The target is a YchJ-like middle NTF2-like domain-containing protein from Bacteroidota, or possibly one domain of it: METELCRCCSGLKYVDCCKSYHQLQADAKTPEALMRSRYCAYALHLADYIVLTTHPNLRHLHQKETILAWAKANSWLKLEICAAENNIVEFKAYYLHQNSMQVHHERSTFLVYKQKWFYLDGEYF

The starting design is a 69-residue minibinder: MDVYRFVEAIQEALLLPPMPFTEILRLMERDPGISAEELMRRAGRKFRRNPERLREFEEAFSRAWREFQ

The binder's helix 2 and the loop before it lie against a largely aromatic site that includes target H62, W70, H104, Y119 and Y124. The end of binder helix 3 and the following loop meet the target's C-terminal stretch, from D121 to F125. All structures and binding changes described here are computational predictions, not experimental observations.

## Variant 1: Y4R

Y4R, in helix 1, is predicted to be neutral. Arginine rests against target Q63 just as tyrosine does, so this contact does not seem to need a ring. The starting design remains the current lead.

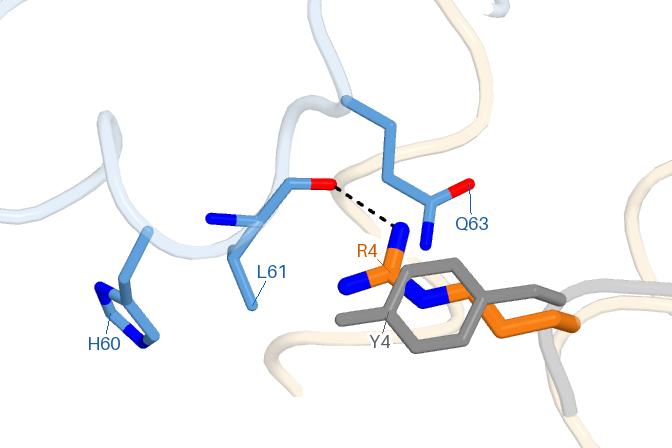
Y4R near target H60, L61 and Q63, with the old side chain in gray, the new one in orange and target residues in blue. These views use one predicted model apiece and draw its polar contacts as dashes; the text follows the consensus of the predictions, so the two can differ.

## Variant 2: P18V

At the start of helix 2, P18V is predicted to be tolerated. Proline sits against target T66 and W70, whereas valine only grazes T66 and I67. The looser fit has no evident cost or benefit, and proline stays.

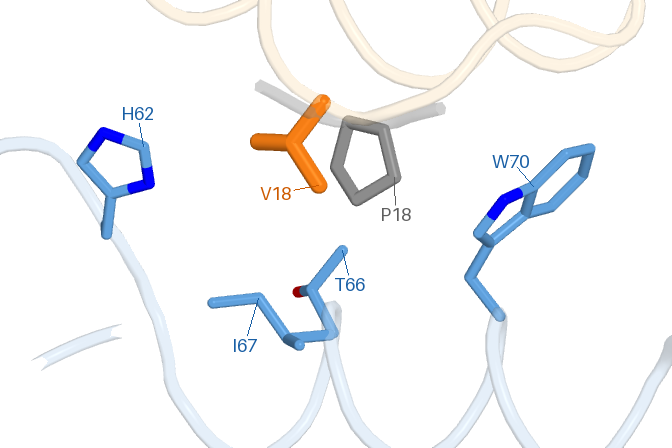
P18V beside target T66, I67 and W70.

## Variant 3: Y4R, M19R, F47R, R49Q

Together, Y4R, M19R, F47R and R49Q are predicted to weaken binding severely. The binder can no longer be placed reliably on the target. In the current lead, binder M19 and F47 make hydrophobic contacts and R49 pairs with target E123. Putting charges at the hydrophobic positions is a plausible cause, but no single substitution can be blamed.

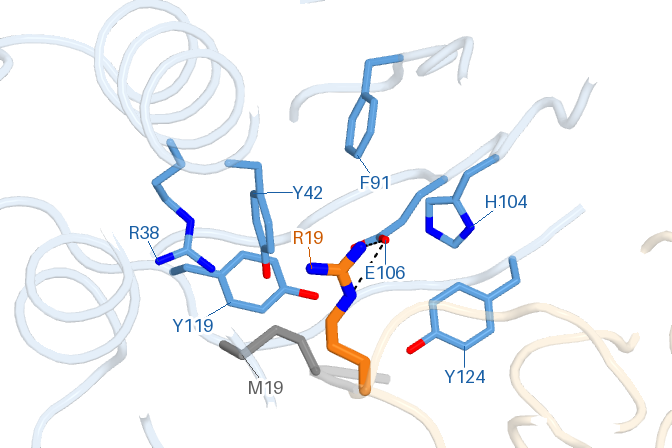
M19R among target R38, Y42, E106, Y119 and Y124.

## Variant 4: K46T

Predicted binding is weaker with K46T in helix 3. Threonine keeps the backbone hydrogen bond and packing with target Y124 but loses the salt bridge to target D121. That charge pair probably matters, since a new contact between binder L16 and target Y124 does not compensate.

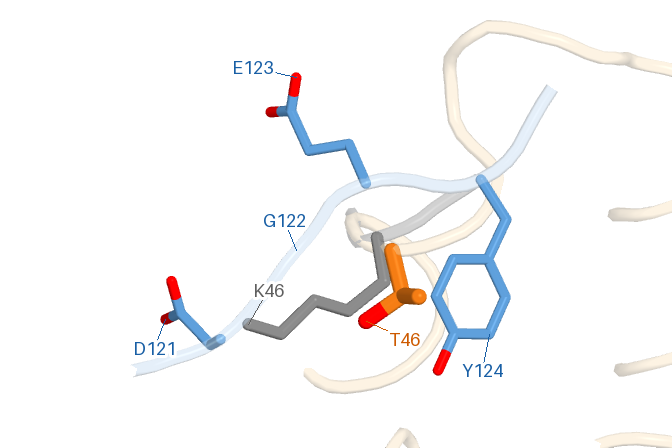
K46T alongside target D121, G122, E123 and Y124.

## Variant 5: F47V

F47V, also in helix 3, is predicted to diminish binding. Both side chains touch target Y124, so the contacts alone do not explain the loss. The smaller valine may cover less of the ring, or its branched shape may suit the helix less well.

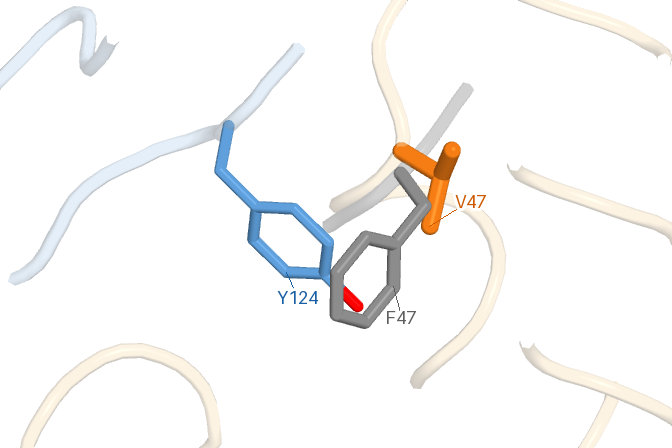
F47V next to target Y124.

## Variant 6: M19H

M19H, in helix 2, is predicted to strengthen binding. Methionine lies against target T54, H62 and Y119. Histidine keeps the Y119 contact, adds Y124 and forms a hydrogen bond with target E106. A compact polar ring appears to suit a pocket that holds an acid among aromatic residues. This variant becomes the current lead.

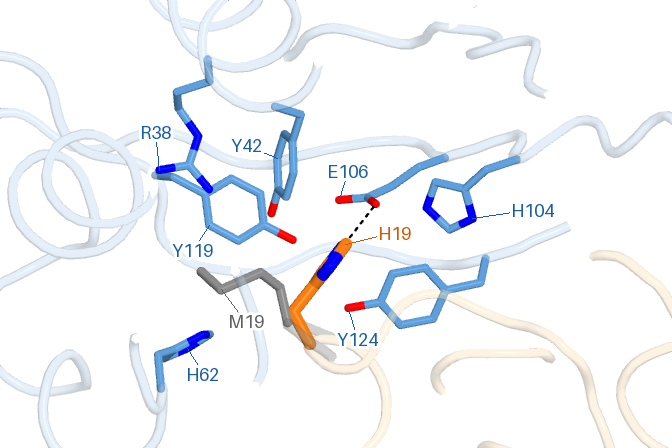
M19H among target H62, E106, Y119 and Y124.

## Variant 7: Q11V, L15S, H19F, N50W

With Q11V, L15S, H19F and N50W, predicted binding is far weaker. No dependable bound arrangement emerges. In the current lead, binder Q11 and L15 only skim the target, while N50 touches target F125. Phenylalanine cannot reproduce the hydrogen bond from binder H19 to target E106, which may contribute, although the four effects cannot be separated.

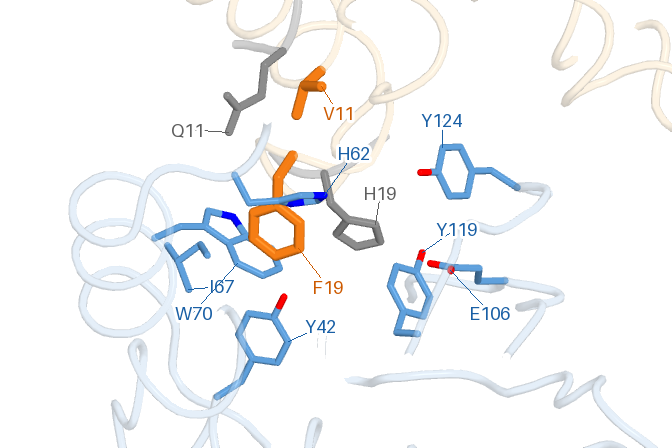
H19F and Q11V, with target W70, E106, Y119 and Y124.

## Variant 8: H19Y

H19Y alone is predicted to be highly damaging. Tyrosine hydrogen-bonds to target T54 instead of E106 and leans on H62 and Y119. Elsewhere, binder R26 loses target L61, and binder E23 comes close to the like-charged target D121. The longer ring seems to displace helix 2, so histidine is retained.

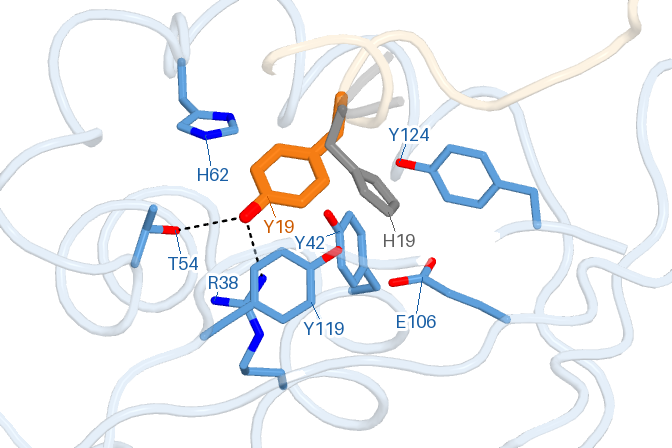
H19Y among target T54, H62, E106 and Y119.

## Variant 9: P17I, K46M, R48K, R49N

The combination of P17I, K46M, R48K and R49N is predicted to diminish binding greatly. In the loop before helix 2, isoleucine leaves target W70 for Y42 and W76 while keeping H104. Binder K48 still pairs with target E123, but M46 and N49 give up the salt bridges to target D121 and E123. New contacts from helix 1 do not offset these changes. Losing the D121 pair fits the K46T result, though its share here is unknown.

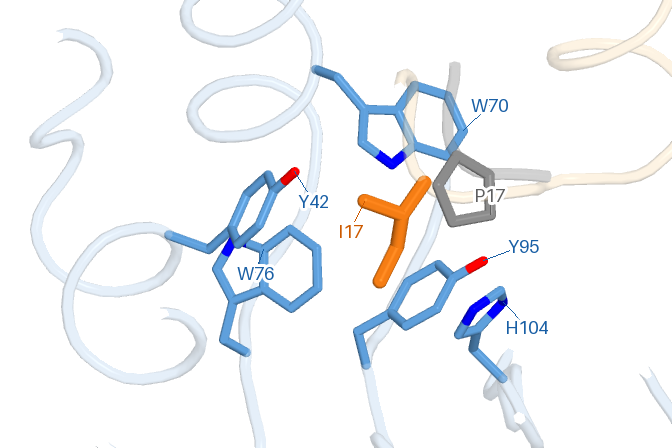
P17I among target Y42, W70, W76 and H104.

## Variant 10: Y4R, L15G, L16K, T22V

Y4R, L15G, L16K and T22V are jointly predicted to boost binding. The two loop leucines only brush the target, whereas G15 makes a backbone hydrogen bond to target Y95 and K16 bonds to the backbone of target V103. Binder R4 reaches target Q63, and V22 keeps threonine's contacts with target L61 and H62.

The loop's hydrogen bonds are a plausible source of the gain, and valine may suit the nearby leucine, but neither effect is isolated. All four substitutions pass into the current lead.

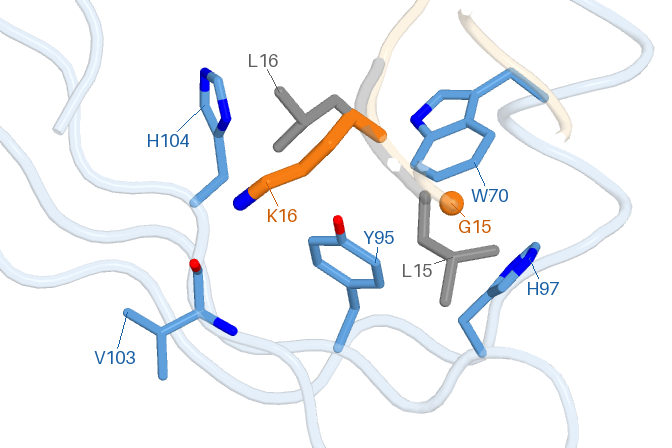
L15G and L16K near target Y95, H97, V103 and H104.

## Variant 11: A36P

Predicted binding is essentially unchanged by A36P in helix 3. Neither residue makes a lasting contact with the target, and the loss of a contact between binder P18 and target I67 has no clear cost. The substitution is not kept.

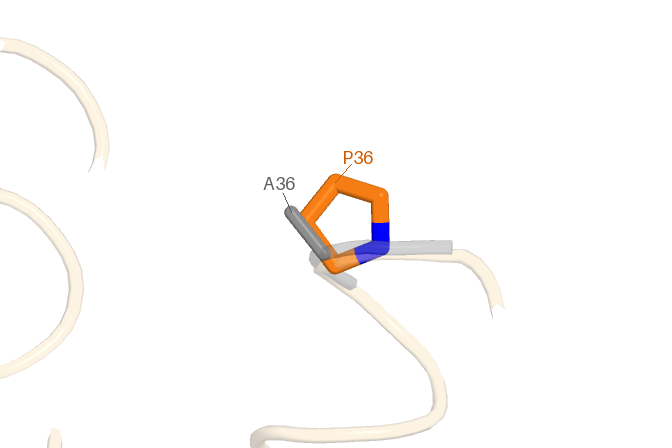
A36P, with no target residue close enough to be drawn.

## Variant 12: P20A

P20A, in helix 2, is predicted to be beneficial. Alanine touches target Y124 as proline does, but the neighboring binder H19 gains a hydrogen bond to target Y42 and a backbone hydrogen bond to Y124. Removing the rigid proline ring may let the histidine settle more fully into its pocket. This variant becomes the current lead.

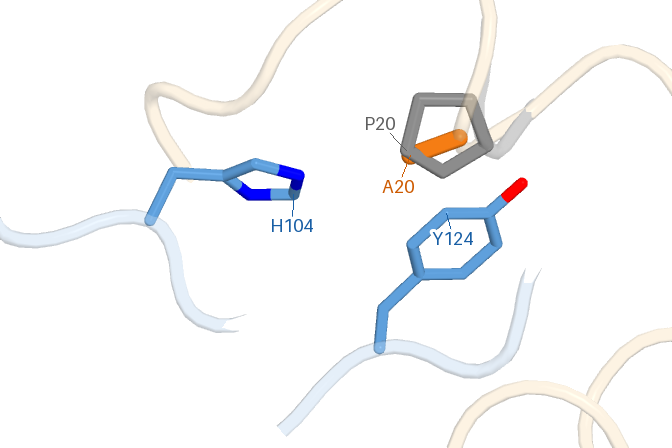
P20A beside target H104 and Y124.

## Variant 13: P17D

The loop substitution P17D is predicted to be strongly deleterious. Aspartate stays against target W70 but loses H104 and brings a negative charge near target E106. Binder H19 shifts toward target H62, giving up its hydrogen bonds to E106 and Y124 and its contact with Y119. Charge repulsion probably disturbs the whole pocket.

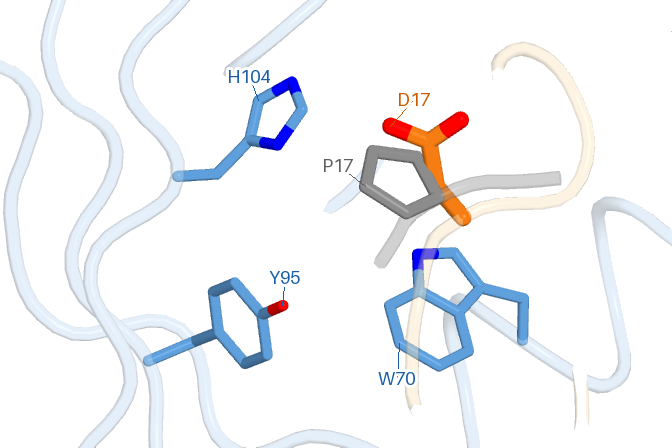
P17D near target W70, Y95 and H104.

## Variant 14: R4P, K16F, A20M, L25S

R4P, K16F, A20M and L25S together are predicted to weaken binding. In the current lead, binder K16 now hydrogen-bonds to target H104, and phenylalanine loses that bond. Binder M20 adds packing against H104, yet H19 loses the bonds it gained with P20A, which suggests that a small residue fits position 20 better. Binder positions 4 and 25 make little contact before or after. The individual contributions remain uncertain.

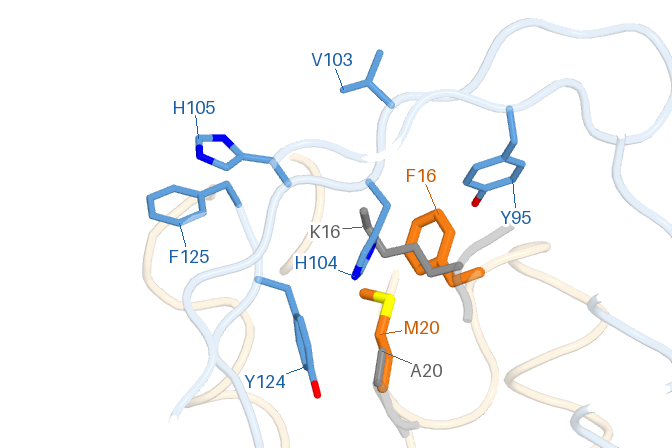
K16F and A20M, with target Y95, V103, H104 and Y124.

## Variant 15: P18W

Predicted binding is much weaker with P18W. Tryptophan lies against target H104 and Y124 instead of T66 and W70. Its neighbors are unsettled too: binder P17 loses target H104, H19 loses its bond to target Y42, and A20 loses target Y124. Since valine is tolerated here, bulk is the likely problem, and new contacts from binder K16 and H19 do not make up for it.

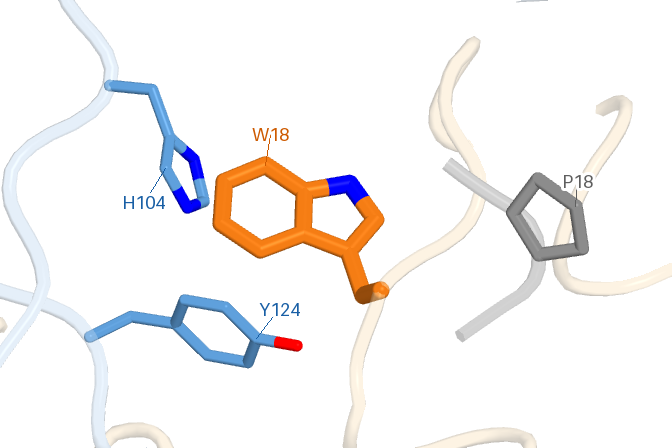
P18W near target H104 and Y124, with the old binder laid onto the new pose.

## Variant 16: H19D

H19D is predicted to diminish binding. Aspartate is well connected, with a salt bridge to target R38 and hydrogen bonds to Y42 and H62, but it lacks histidine's bond to target E106 and its packing against Y124. Methionine and tyrosine lack these too, which suggests that this combination is what favors histidine.

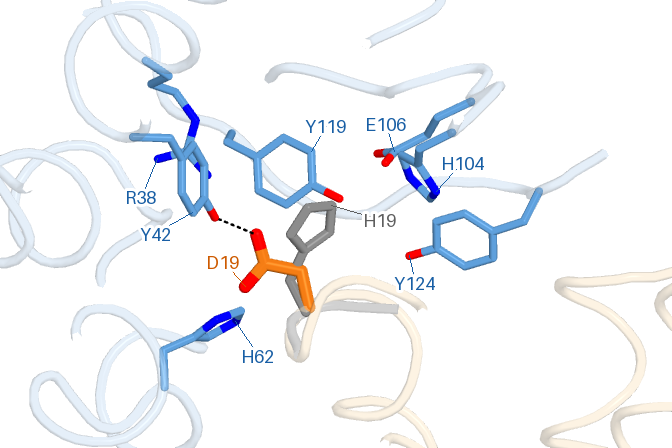
H19D among target R38, Y42, H62, E106 and Y124.

## Variant 17: R48M

In the loop after helix 3, R48M is predicted to be neutral. Methionine loses the salt bridge to target E123 and finds no stable partner, but binder R49 also pairs with E123 in the current lead and may suffice. Arginine is retained.

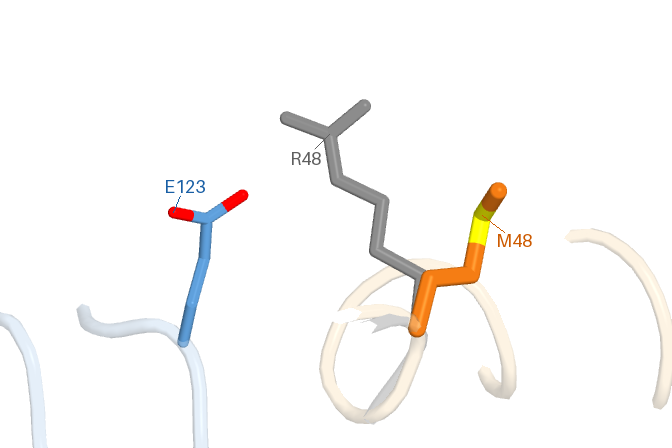
R48M near target E123.

## The final design

The best design is variant 12, which carries Y4R, L15G, L16K, M19H, P20A and T22V. Its interface is modelled with confidence, and its predicted binding is far stronger than that of the starting design.

Its sequence is: MDVRRFVEAIQEALGKPPHAFVEILRLMERDPGISAEELMRRAGRKFRRNPERLREFEEAFSRAWREFQ

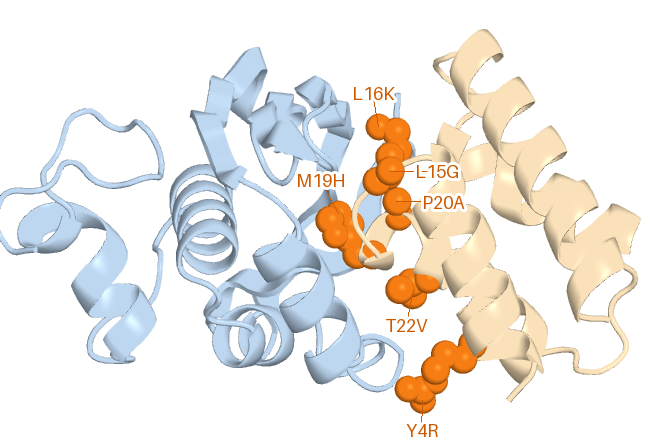
The final complex, with the target in pale blue, the binder in pale orange and the side chains that differ from the start as orange spheres.

## What this target wants

The predictions favor a close fit around the start of binder helix 2. Histidine is the best residue tried at position 19, where it hydrogen-bonds to target Y42 and E106 and rests against Y119 and Y124. Around it, they favor proline at 17, a compact residue such as proline or valine at 18, and alanine at 20. Binder G15 and K16, which hydrogen-bond to the target, are favored along with R4 and V22, although only as a group.

At the target's C-terminal stretch, the predictions favor lysine at binder position 46 to pair with target D121, and phenylalanine at 47 to cover target Y124. Binder R49 supplies a partner for target E123, though it is never tested alone. Binder positions 4, 36 and 48 accept the single substitutions tried.

The changes to avoid, according to the predictions, are an acid at binder position 17 or 19, tryptophan at 18, tyrosine at 19, a small branched residue at 47, and loss of the positive charge at 46.